User: The surface this antibody Fv covers is a mix of loops, helices and strands on a BLUF domain-containing protein from Comamonadaceae.

Target: MSNDFYCILYCSQLAPSAPFNAVPDIIRTARRFNASNDVTGILVFDGVNFLQHLEGPDIILVELITRIARDSRHVNFRLQYQGRGFGKRRFRSWSMAYAHIEDDEPLKTIQRLEGREAMMHFSELVPSLEIAP

Starting design: VH: EVQLVQSGAEVKKPGESLKISCKGSGYTFTRYLIAWVRQMPGKGLEWMGMIFVFNSITRYSPSFQGQVTISADKSITTAYLQWSSLKASDTAMYYCARVKYGLYPIINYWGQGTLVTVSS VL: DIVMTQTPLSSPVTLGQPASISCRSSQSLIYDEGFTVLSWLQQRPGQPPRLLIYKASKRASGVPDRFSGSGAGTDFTLKISRVEAEDVGVYYCMQGYSDPITFGGGTKVEIK

Computed backbone of the complex, before any changes:
Amino acid sequence: MSNDFYCILYCSQLAPSAPFNAVPDIIRTARRFNASNDVTGILVFDGVNFLQHLEGPDIILVELITRIARDSRHVNFRLQYQGRGFGKRRFRSWSMAYAHIEDDEPLKTIQRLEGREAMMHFSELVPSLEIAP
Amino acid sequence: EVQLVQSGAEVKKPGESLKISCKGSGYTFTRYLIAWVRQMPGKGLEWMGMIFVFNSITRYSPSFQGQVTISADKSITTAYLQWSSLKASDTAMYYCARVKYGLYPIINYWGQGTLVTVSS
Amino acid sequence: DIVMTQTPLSSPVTLGQPASISCRSSQSLIYDEGFTVLSWLQQRPGQPPRLLIYKASKRASGVPDRFSGSGAGTDFTLKISRVEAEDVGVYYCMQGYSDPITFGGGTKVEIK
């Protein structure tokens, strides 16, 4: 019965100053933190644009998003959705899933959206993603 | 199909300038990096630097910082490597290569190479 | 910089016999999730490099199954189970773990 979880969706872009190993370091650090804090989610990257969805306890996610917004490895951070999750967690077995997509149109489309519309388009994207271990 | 087509061989004298090109096709040019790799005659491969094509930010190997300029023109999907003043020691084969930036960087497409010969 | 050391420098082999090439990195190439950021490249005479193996052991598209990669951490091996005439060339290991990208010195495979 307890499907009560908080979720966020944000977009951003790779910072010009980001080191070559920024993406693997972000994933490694996120997986360690998330596993300890009941956070799950996915990072989607198209070579320029980031889109991240996180699921977990509201107190943890509120604090986490503040740190993510300040991370110098990306720019143009914009929180698109913040609130209760819908139904069951989408990434229950992933402390941080990762997917790289070859087409930049999906993320460019989503990054123009807000709120429920952004979440809906994200949900439509998920089945086409090839999640890397 | 992904292709990187480089400009033709060059024969130059010391002190001359040079700009060689690498045209990408078959993919979205702005979502990948272009790396330049030098191969001196009879030697191995050396990474010279790369450009994040989306924002034109470059990174150079310390050995090549200040020695060359890497740039790109997104409108014609072309990256460039350029010298303001060539030296005889710049004689080498130069490759461009596409780099997939992300969780595990992969260099999986290479240009055919541009031979640059610098001699008196 | 991560130093990549290859041995041998030259590997003359008889057609149909195996060849084995070693690469050692000056530091581990494994991320915490078990990814190994090590590639093998083949450069045939007069041609650009091409990708053979990535993630230490995964064959790139179109690469024959006689090529195999193994190893983790700092020690890696490329094997050719049965060398063919088209396999003549120079083989390089390459790390993409950190800046700058670095290559091994190369191993020349020749038919004796």
């Amino acid at each position: 019965m307890s499907n009560d979880f908080y979720c966020i969706l944000y977009c951003s872009q790779l910072a010009p100053s980001a080191p070559f190993n920024a993406v693997p370091d972000i994933i490694r650090t996120a997986r360690r933190f998330n596993a300890s804090n009941d956070v799950t989610g996915i990072l989607v990257f198209d070579g320029v644009n980031f889109l991240q969805h996180l699921e977990g306890p509201d107190i943890i996610l509120v604090e986490l998003i503040t740190r993510i917004a300040r991370d110098s490895r990306h720019v143009n951070f914009r929180l698109q959705y913040q609130g209760r999750g819908f139904g069951k967690r989408r990434f229950r077995s992933w402390s941080m899933a990762y997917a790289h997509i070859e087409d930049d149109e999906p993320l460019k489309t989503i990054q123009r959206l807000e709120g429920r519309e952004a979440m809906m388009h994200f949900s439509e994207l998920v089945p086409s993603l090839e999640i890397a271990p | 199909e992904v292709q990187l087509v480089q400009s033709g061989a060059e024969v130059k004298k010391p002190g001359e300038s040079l700009k060689i090109s690498c045209k990408g096709s078959g993919y979205t040019f702005t979502r990948y990096l272009i790396a330049w790799v030098r191969q001196m005659p009879g030697k191995g491969l050396e990474w010279m630097g790369m450009i994040f094509v989306f924002n034109s930010i470059t990174r150079y190997s310390p050995s090549f910082q200040g020695q060359v300029t890497i740039s790109a023109d997104k409108s014609i999907t072309t990256a460039y490597l350029q010298w303001s003043s060539l030296k005889a020691s710049d004689t080498a084969m130069y490759y461009c290569a596409r780099v997939k930036y992300g969780l595990y960087p992969i260099i999986n497409y290479w240009g055919q190479g541009t031979l640059v010969t610098v001699s008196s | 910089d991560i130093v990549m050391t290859q041995t041998p420098l030259s590997s003359p082999v008889t057609l149909g016999q195996p060849a084995s090439i070693s690469c050692r990195s000056s530091q581990s190439l494994i991320y915490d999730e078990g990814f190994t950021v090590l590639s093998w490249l083949q450069q045939r005479p007069g041609q650009p490099p091409r990708l053979l193996i990535y993630k230490a052991s995964k064959r790139a598209s179109g690469v024959p199954d006689r090529f195999s990669g193994s190893g983790a951490g700092t020690d890696f091996t490329l094997k050719i189970s049965r060398v063919e005439a088209e396999d003549v060339g120079v083989y390089y290991c390459m790390q993409g773990y950190s800046d700058p990208i670095t290559f091994g010195g190369g191993t020349k495979v020749e038919i004796k």

How should I read the comparisons?

Advisor: All structures and binding effects here are computed estimates, with no experiment behind them. Each mutant is made from, and compared with, the best design so far, called the reference. HC and LC mark the binder's heavy and light chains, and residues with neither label are the target's. Numbering runs sequentially along each chain.

User: What does HC Y101H do? This CDR-H3 tyrosine lies against L14, F20, V23 and F45 and hydrogen-bonds to the P19 backbone.

Advisor: The mutant ranks better and becomes the reference. Histidine keeps the F45 contact and bonds to the G47 backbone. HC N55 gains a hydrogen bond to the A18 backbone, and HC R98 a salt bridge with E102. The smaller ring may let neighboring loops settle closer.

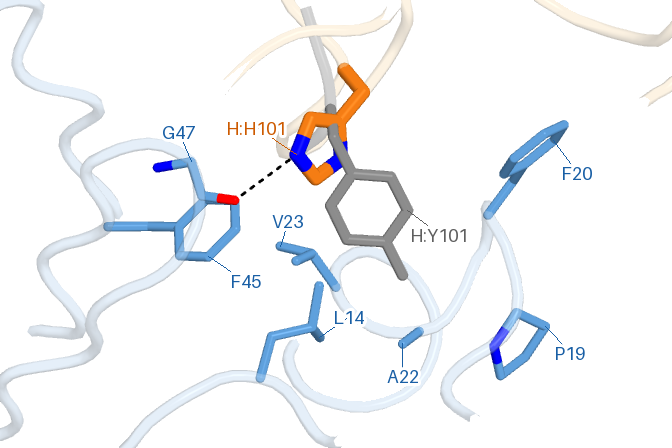
HC Y101H near F20, F45 and G47, with the old side chain gray, the new one orange and target residues blue. These views use one predicted model apiece and draw its polar contacts as dashes; the text counts only contacts that most of the models share.

User: Next door, glycine grazes V23, P24, F45, Y98 and H100. What about HC G102I?

Advisor: Predicted binding is far weaker. No reliable pose emerges, so the new contacts are unknown. There may be no room for a branched side chain.

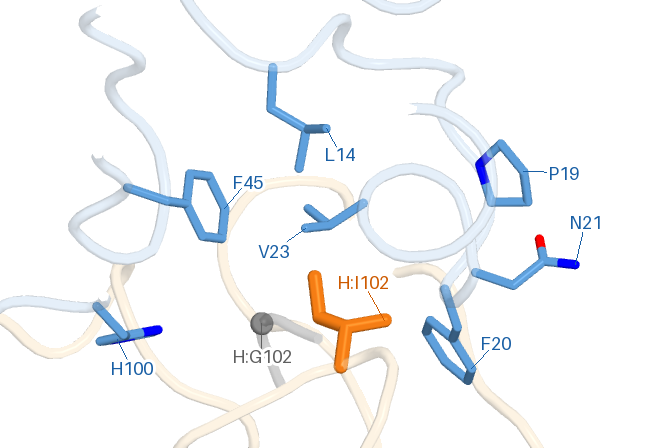
HC G102I laid onto the reference pose, near V23, F45 and H100.

User: HC L103M replaces a CDR-H3 leucine that contacts P24, I27 and Y98, with a backbone hydrogen bond to Y98. How does it fare?

Advisor: It ranks about the same, so leucine stays. The pose shifts and some contacts elsewhere change, but methionine keeps all those interactions. Either hydrophobic chain seems to suit this patch.

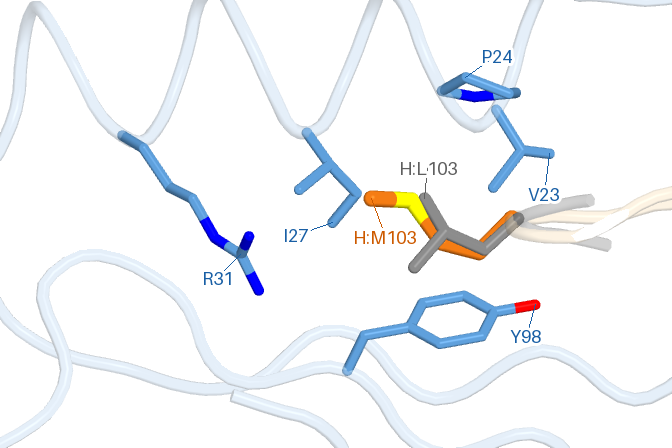
HC L103M beside P24, I27 and Y98.

User: And HC G102L, at the glycine that skims V23 and F45?

Advisor: This mutant ranks far worse, again without a dependable pose. Both results suggest that the loop needs glycine's small size or backbone freedom.

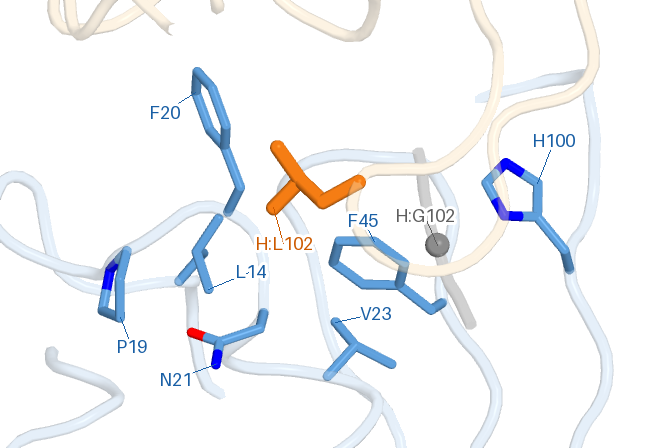
HC G102L laid onto the reference pose, near V23, F45 and H100.

User: What happens with HC K100S? The CDR-H3 lysine rests on target H100 and forms a salt bridge with E102.

Advisor: The mutation is expected to reduce affinity. Serine hardly reaches H100, and LC E33 loses contact with target R31. Giving up the charge pair with E102 is the likely cost.

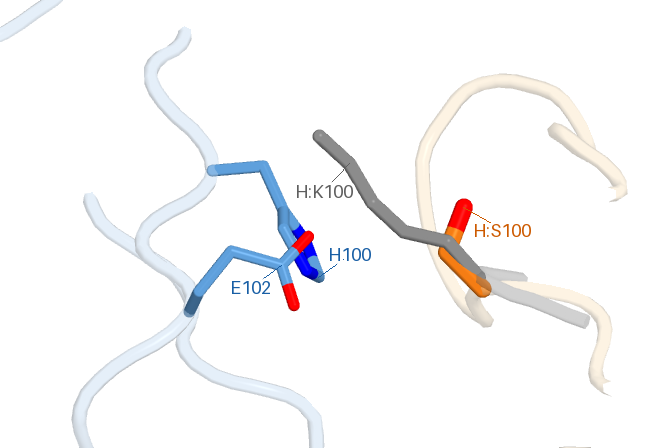
HC K100S with target H100 and E102.

User: In CDR-H1, HC T30V changes a threonine that only brushes V48. Does it matter?

Advisor: Predicted binding is essentially unchanged, and the reference stands. Valine also just brushes V48. Some contacts rearrange elsewhere, but this side chain appears peripheral.

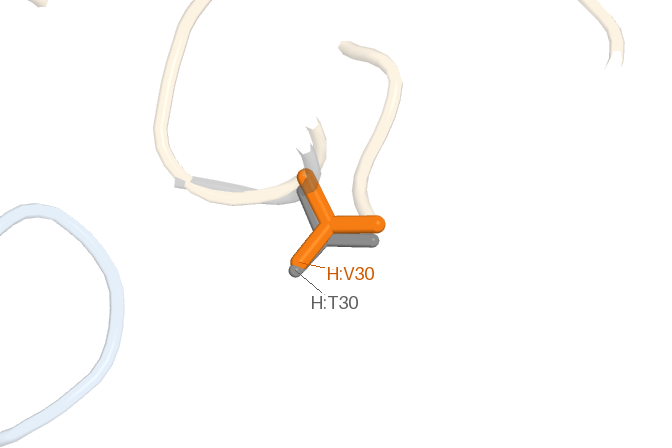
HC T30V, with no target residue close enough to draw.

User: What about HC Y32D, where the CDR-H1 tyrosine hydrogen-bonds to E102?

Advisor: It ranks worse. Aspartate finds no stable partner, and HC I57 loses its contact with F20. The short acid probably cannot replace tyrosine's bond and may be repelled by E102.

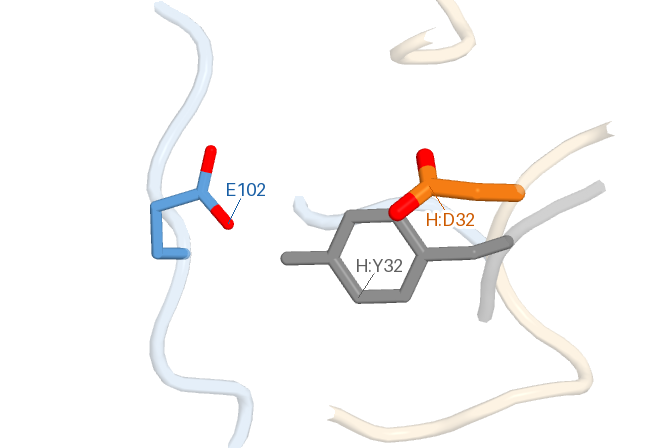
HC Y32D near E102.

User: That CDR-H2 isoleucine sits against F20 in the reference. What does HC I57Q give?

Advisor: Predicted binding is stronger, making this the new reference. Glutamine retains the F20 contact and adds a hydrogen bond to the A18 backbone, while LC Y54 gains one to E130. A couple of contacts elsewhere drop out, but combining packing with a polar tip plausibly suits this target loop.

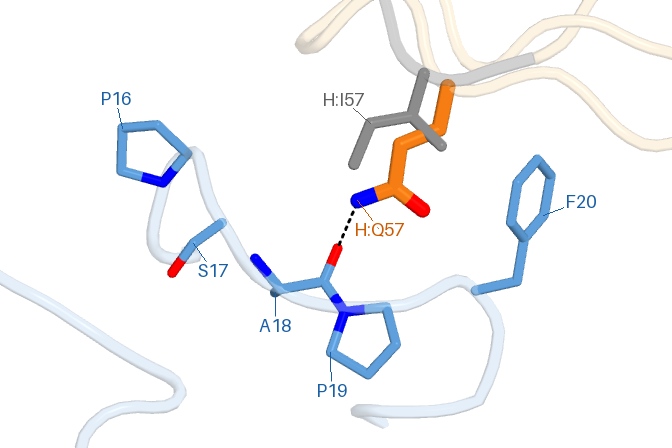
HC I57Q beside A18 and F20.

User: LC D32Y changes a CDR-L1 aspartate that forms a salt bridge with R28. What follows?

Advisor: Affinity is expected to fall. Tyrosine leans on target R31 instead, which apparently does not repay the lost charge pair.

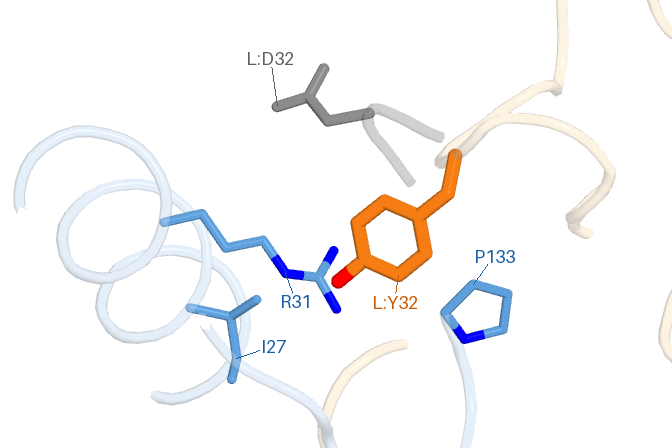
LC D32Y near target I27, R31 and P133, with the old binder laid onto the new pose.

User: How about HC F54E? This CDR-H2 phenylalanine covers L14, A15, P16 and V48.

Advisor: The mutant ranks far worse. Glutamate holds no steady contact, and HC F52 comes away from F20. A charged group is probably a poor match for this nonpolar patch.

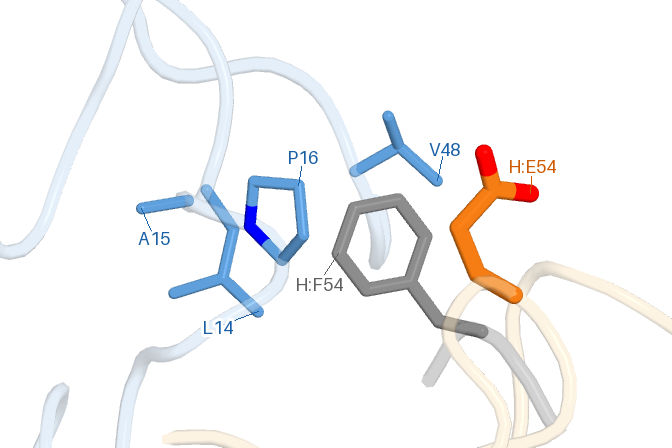
HC F54E with L14, A15, P16 and V48.

User: LC Y31H swaps a CDR-L1 tyrosine that now has only glancing contact with P24 and R28. Any effect?

Advisor: The ranking is about level, so tyrosine remains. Histidine makes no lasting contact, suggesting there is little here to lose.

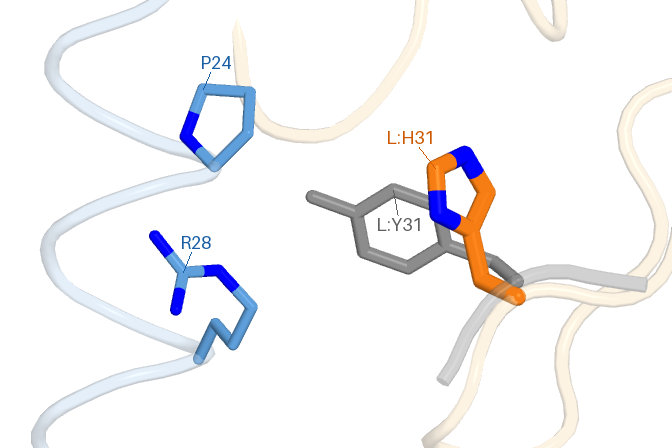
LC Y31H near P24 and R28.

User: And a larger ring at that lightly engaged position, LC Y31W?

Advisor: Predicted binding stays about the same, and the reference is kept. Tryptophan does lie against P24, I27 and R28, while hydrogen bonds elsewhere come and go. The contacts do not explain why the extra packing brings no gain.

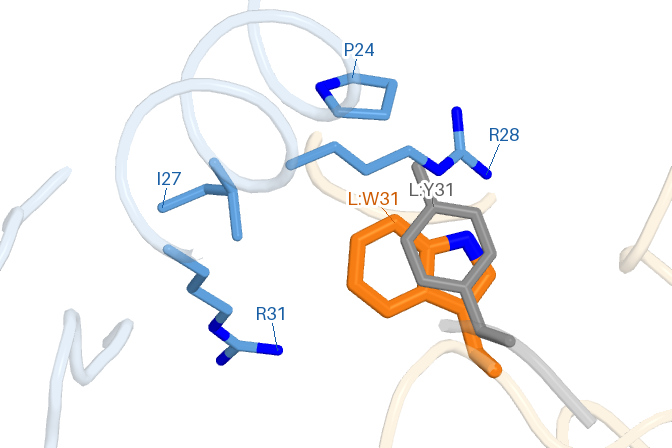
LC Y31W with P24, I27 and R28.

User: HC L33Q alters a CDR-H1 leucine that presses against F20. How does it compare?

Advisor: It is expected to reduce affinity greatly. Glutamine scarcely meets F20, and its neighbors HC R31 and HC Y32 lose contacts with G47 and the E102 backbone, respectively. Unlike HC position 57, this spot beside F20 seems to need a hydrophobic side chain.

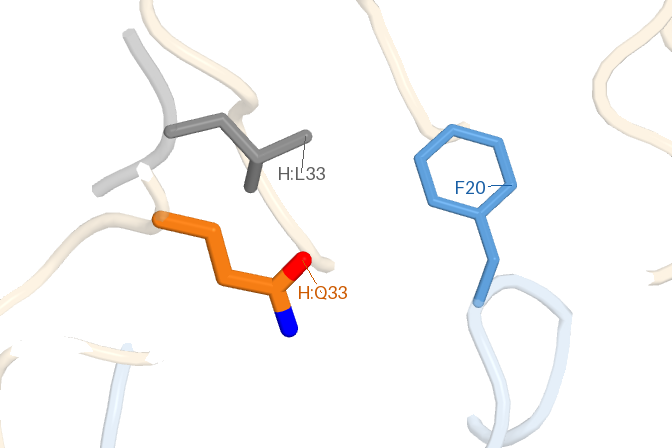
HC L33Q beside F20.

User: What of HC R31N? This CDR-H1 arginine bonds to the backbones of D46, I101 and E102 and contacts D46, G47, V48 and D104.

Advisor: The mutant ranks better and takes over as the reference. Asparagine stays against G47 and V48 and hydrogen-bonds to D104. HC T28 gains packing with D104 and HC K100 with E102, though HC Y32 loses a bond to E102. A compact amide may fit better than the long arginine, despite the acidic surroundings.

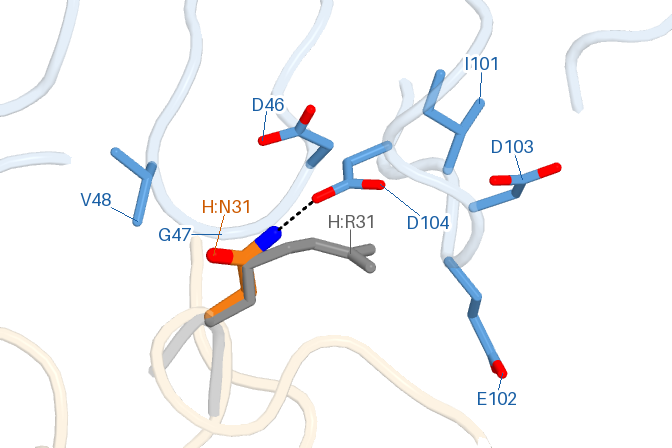
HC R31N among D46, G47, V48 and D104.

User: In CDR-H2, HC T58V replaces a threonine at the fringe of F20. What changes?

Advisor: There is no clear difference in rank, so threonine is retained. Valine is just as marginal to F20, and HC T28 loses its packing with D104. The position probably contributes little directly.

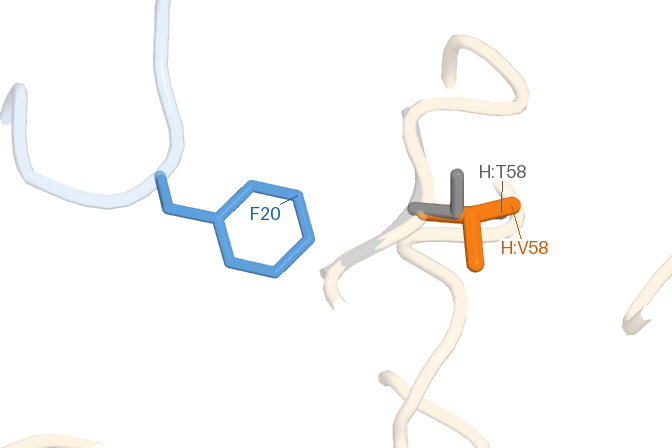
HC T58V near F20.

User: And HC Q57Y, at the glutamine that touches F20 and bonds to the A18 backbone?

Advisor: Predicted binding is weaker. Tyrosine trades both interactions for contact with P16 and S17, and HC T28 and HC N31 lose their bonds to D104. The bulky ring may be unable to sit where glutamine does.

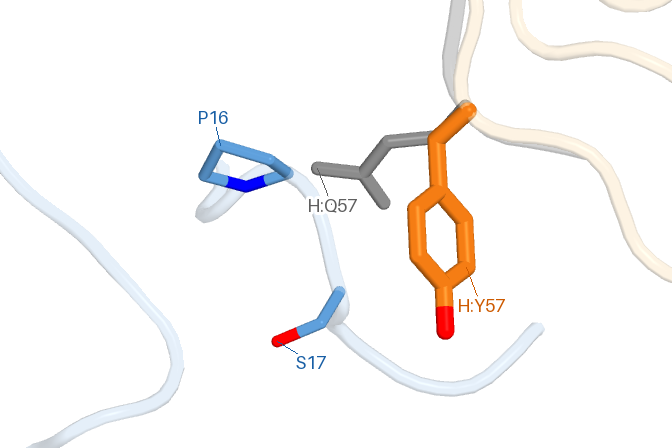
HC Q57Y near P16 and S17, with the old binder laid onto the new pose.

User: Which design is best overall?

Advisor: The one carrying HC Y101H, HC I57Q and HC R31N. It ranks far better than the start, and its interface is predicted with confidence.

Final design: VH: EVQLVQSGAEVKKPGESLKISCKGSGYTFTNYLIAWVRQMPGKGLEWMGMIFVFNSQTRYSPSFQGQVTISADKSITTAYLQWSSLKASDTAMYYCARVKHGLYPIINYWGQGTLVTVSS VL: DIVMTQTPLSSPVTLGQPASISCRSSQSLIYDEGFTVLSWLQQRPGQPPRLLIYKASKRASGVPDRFSGSGAGTDFTLKISRVEAEDVGVYYCMQGYSDPITFGGGTKVEIK

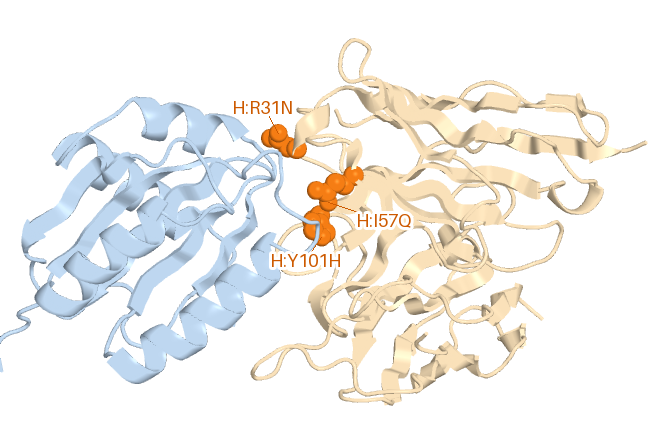
The whole final complex, with the target pale blue, the binder pale orange and side chains that differ from the start as orange spheres.

User: What does this target want from a binder?

Advisor: The predictions favor hydrophobic cover for its nonpolar patches. HC L33, HC M50 and HC F52 surround F20, HC F54 lies over P16 and V48, and leucine or methionine at HC position 103 meets P24, I27 and Y98.

They also favor moderately sized hydrogen-bonding side chains: HC N31 for D104, HC Q57 for the A18 backbone, and HC H101, which bonds to the F20 backbone in the final model. Charges do best when complemented. E102 pairs with HC R98 and HC K100, with HC Y32 bonding to its backbone, and E130 pairs with LC K58. Aspartate is preferred over tyrosine at LC position 32, near R28.

HC positions 30 and 58 and LC position 31 tolerate the mutations tried, without benefit. The predictions argue against bulk at HC G102, tyrosine at HC position 57, polar or charged replacements for HC L33 and HC F54, and stripping E102 of its partners or placing an acid beside it.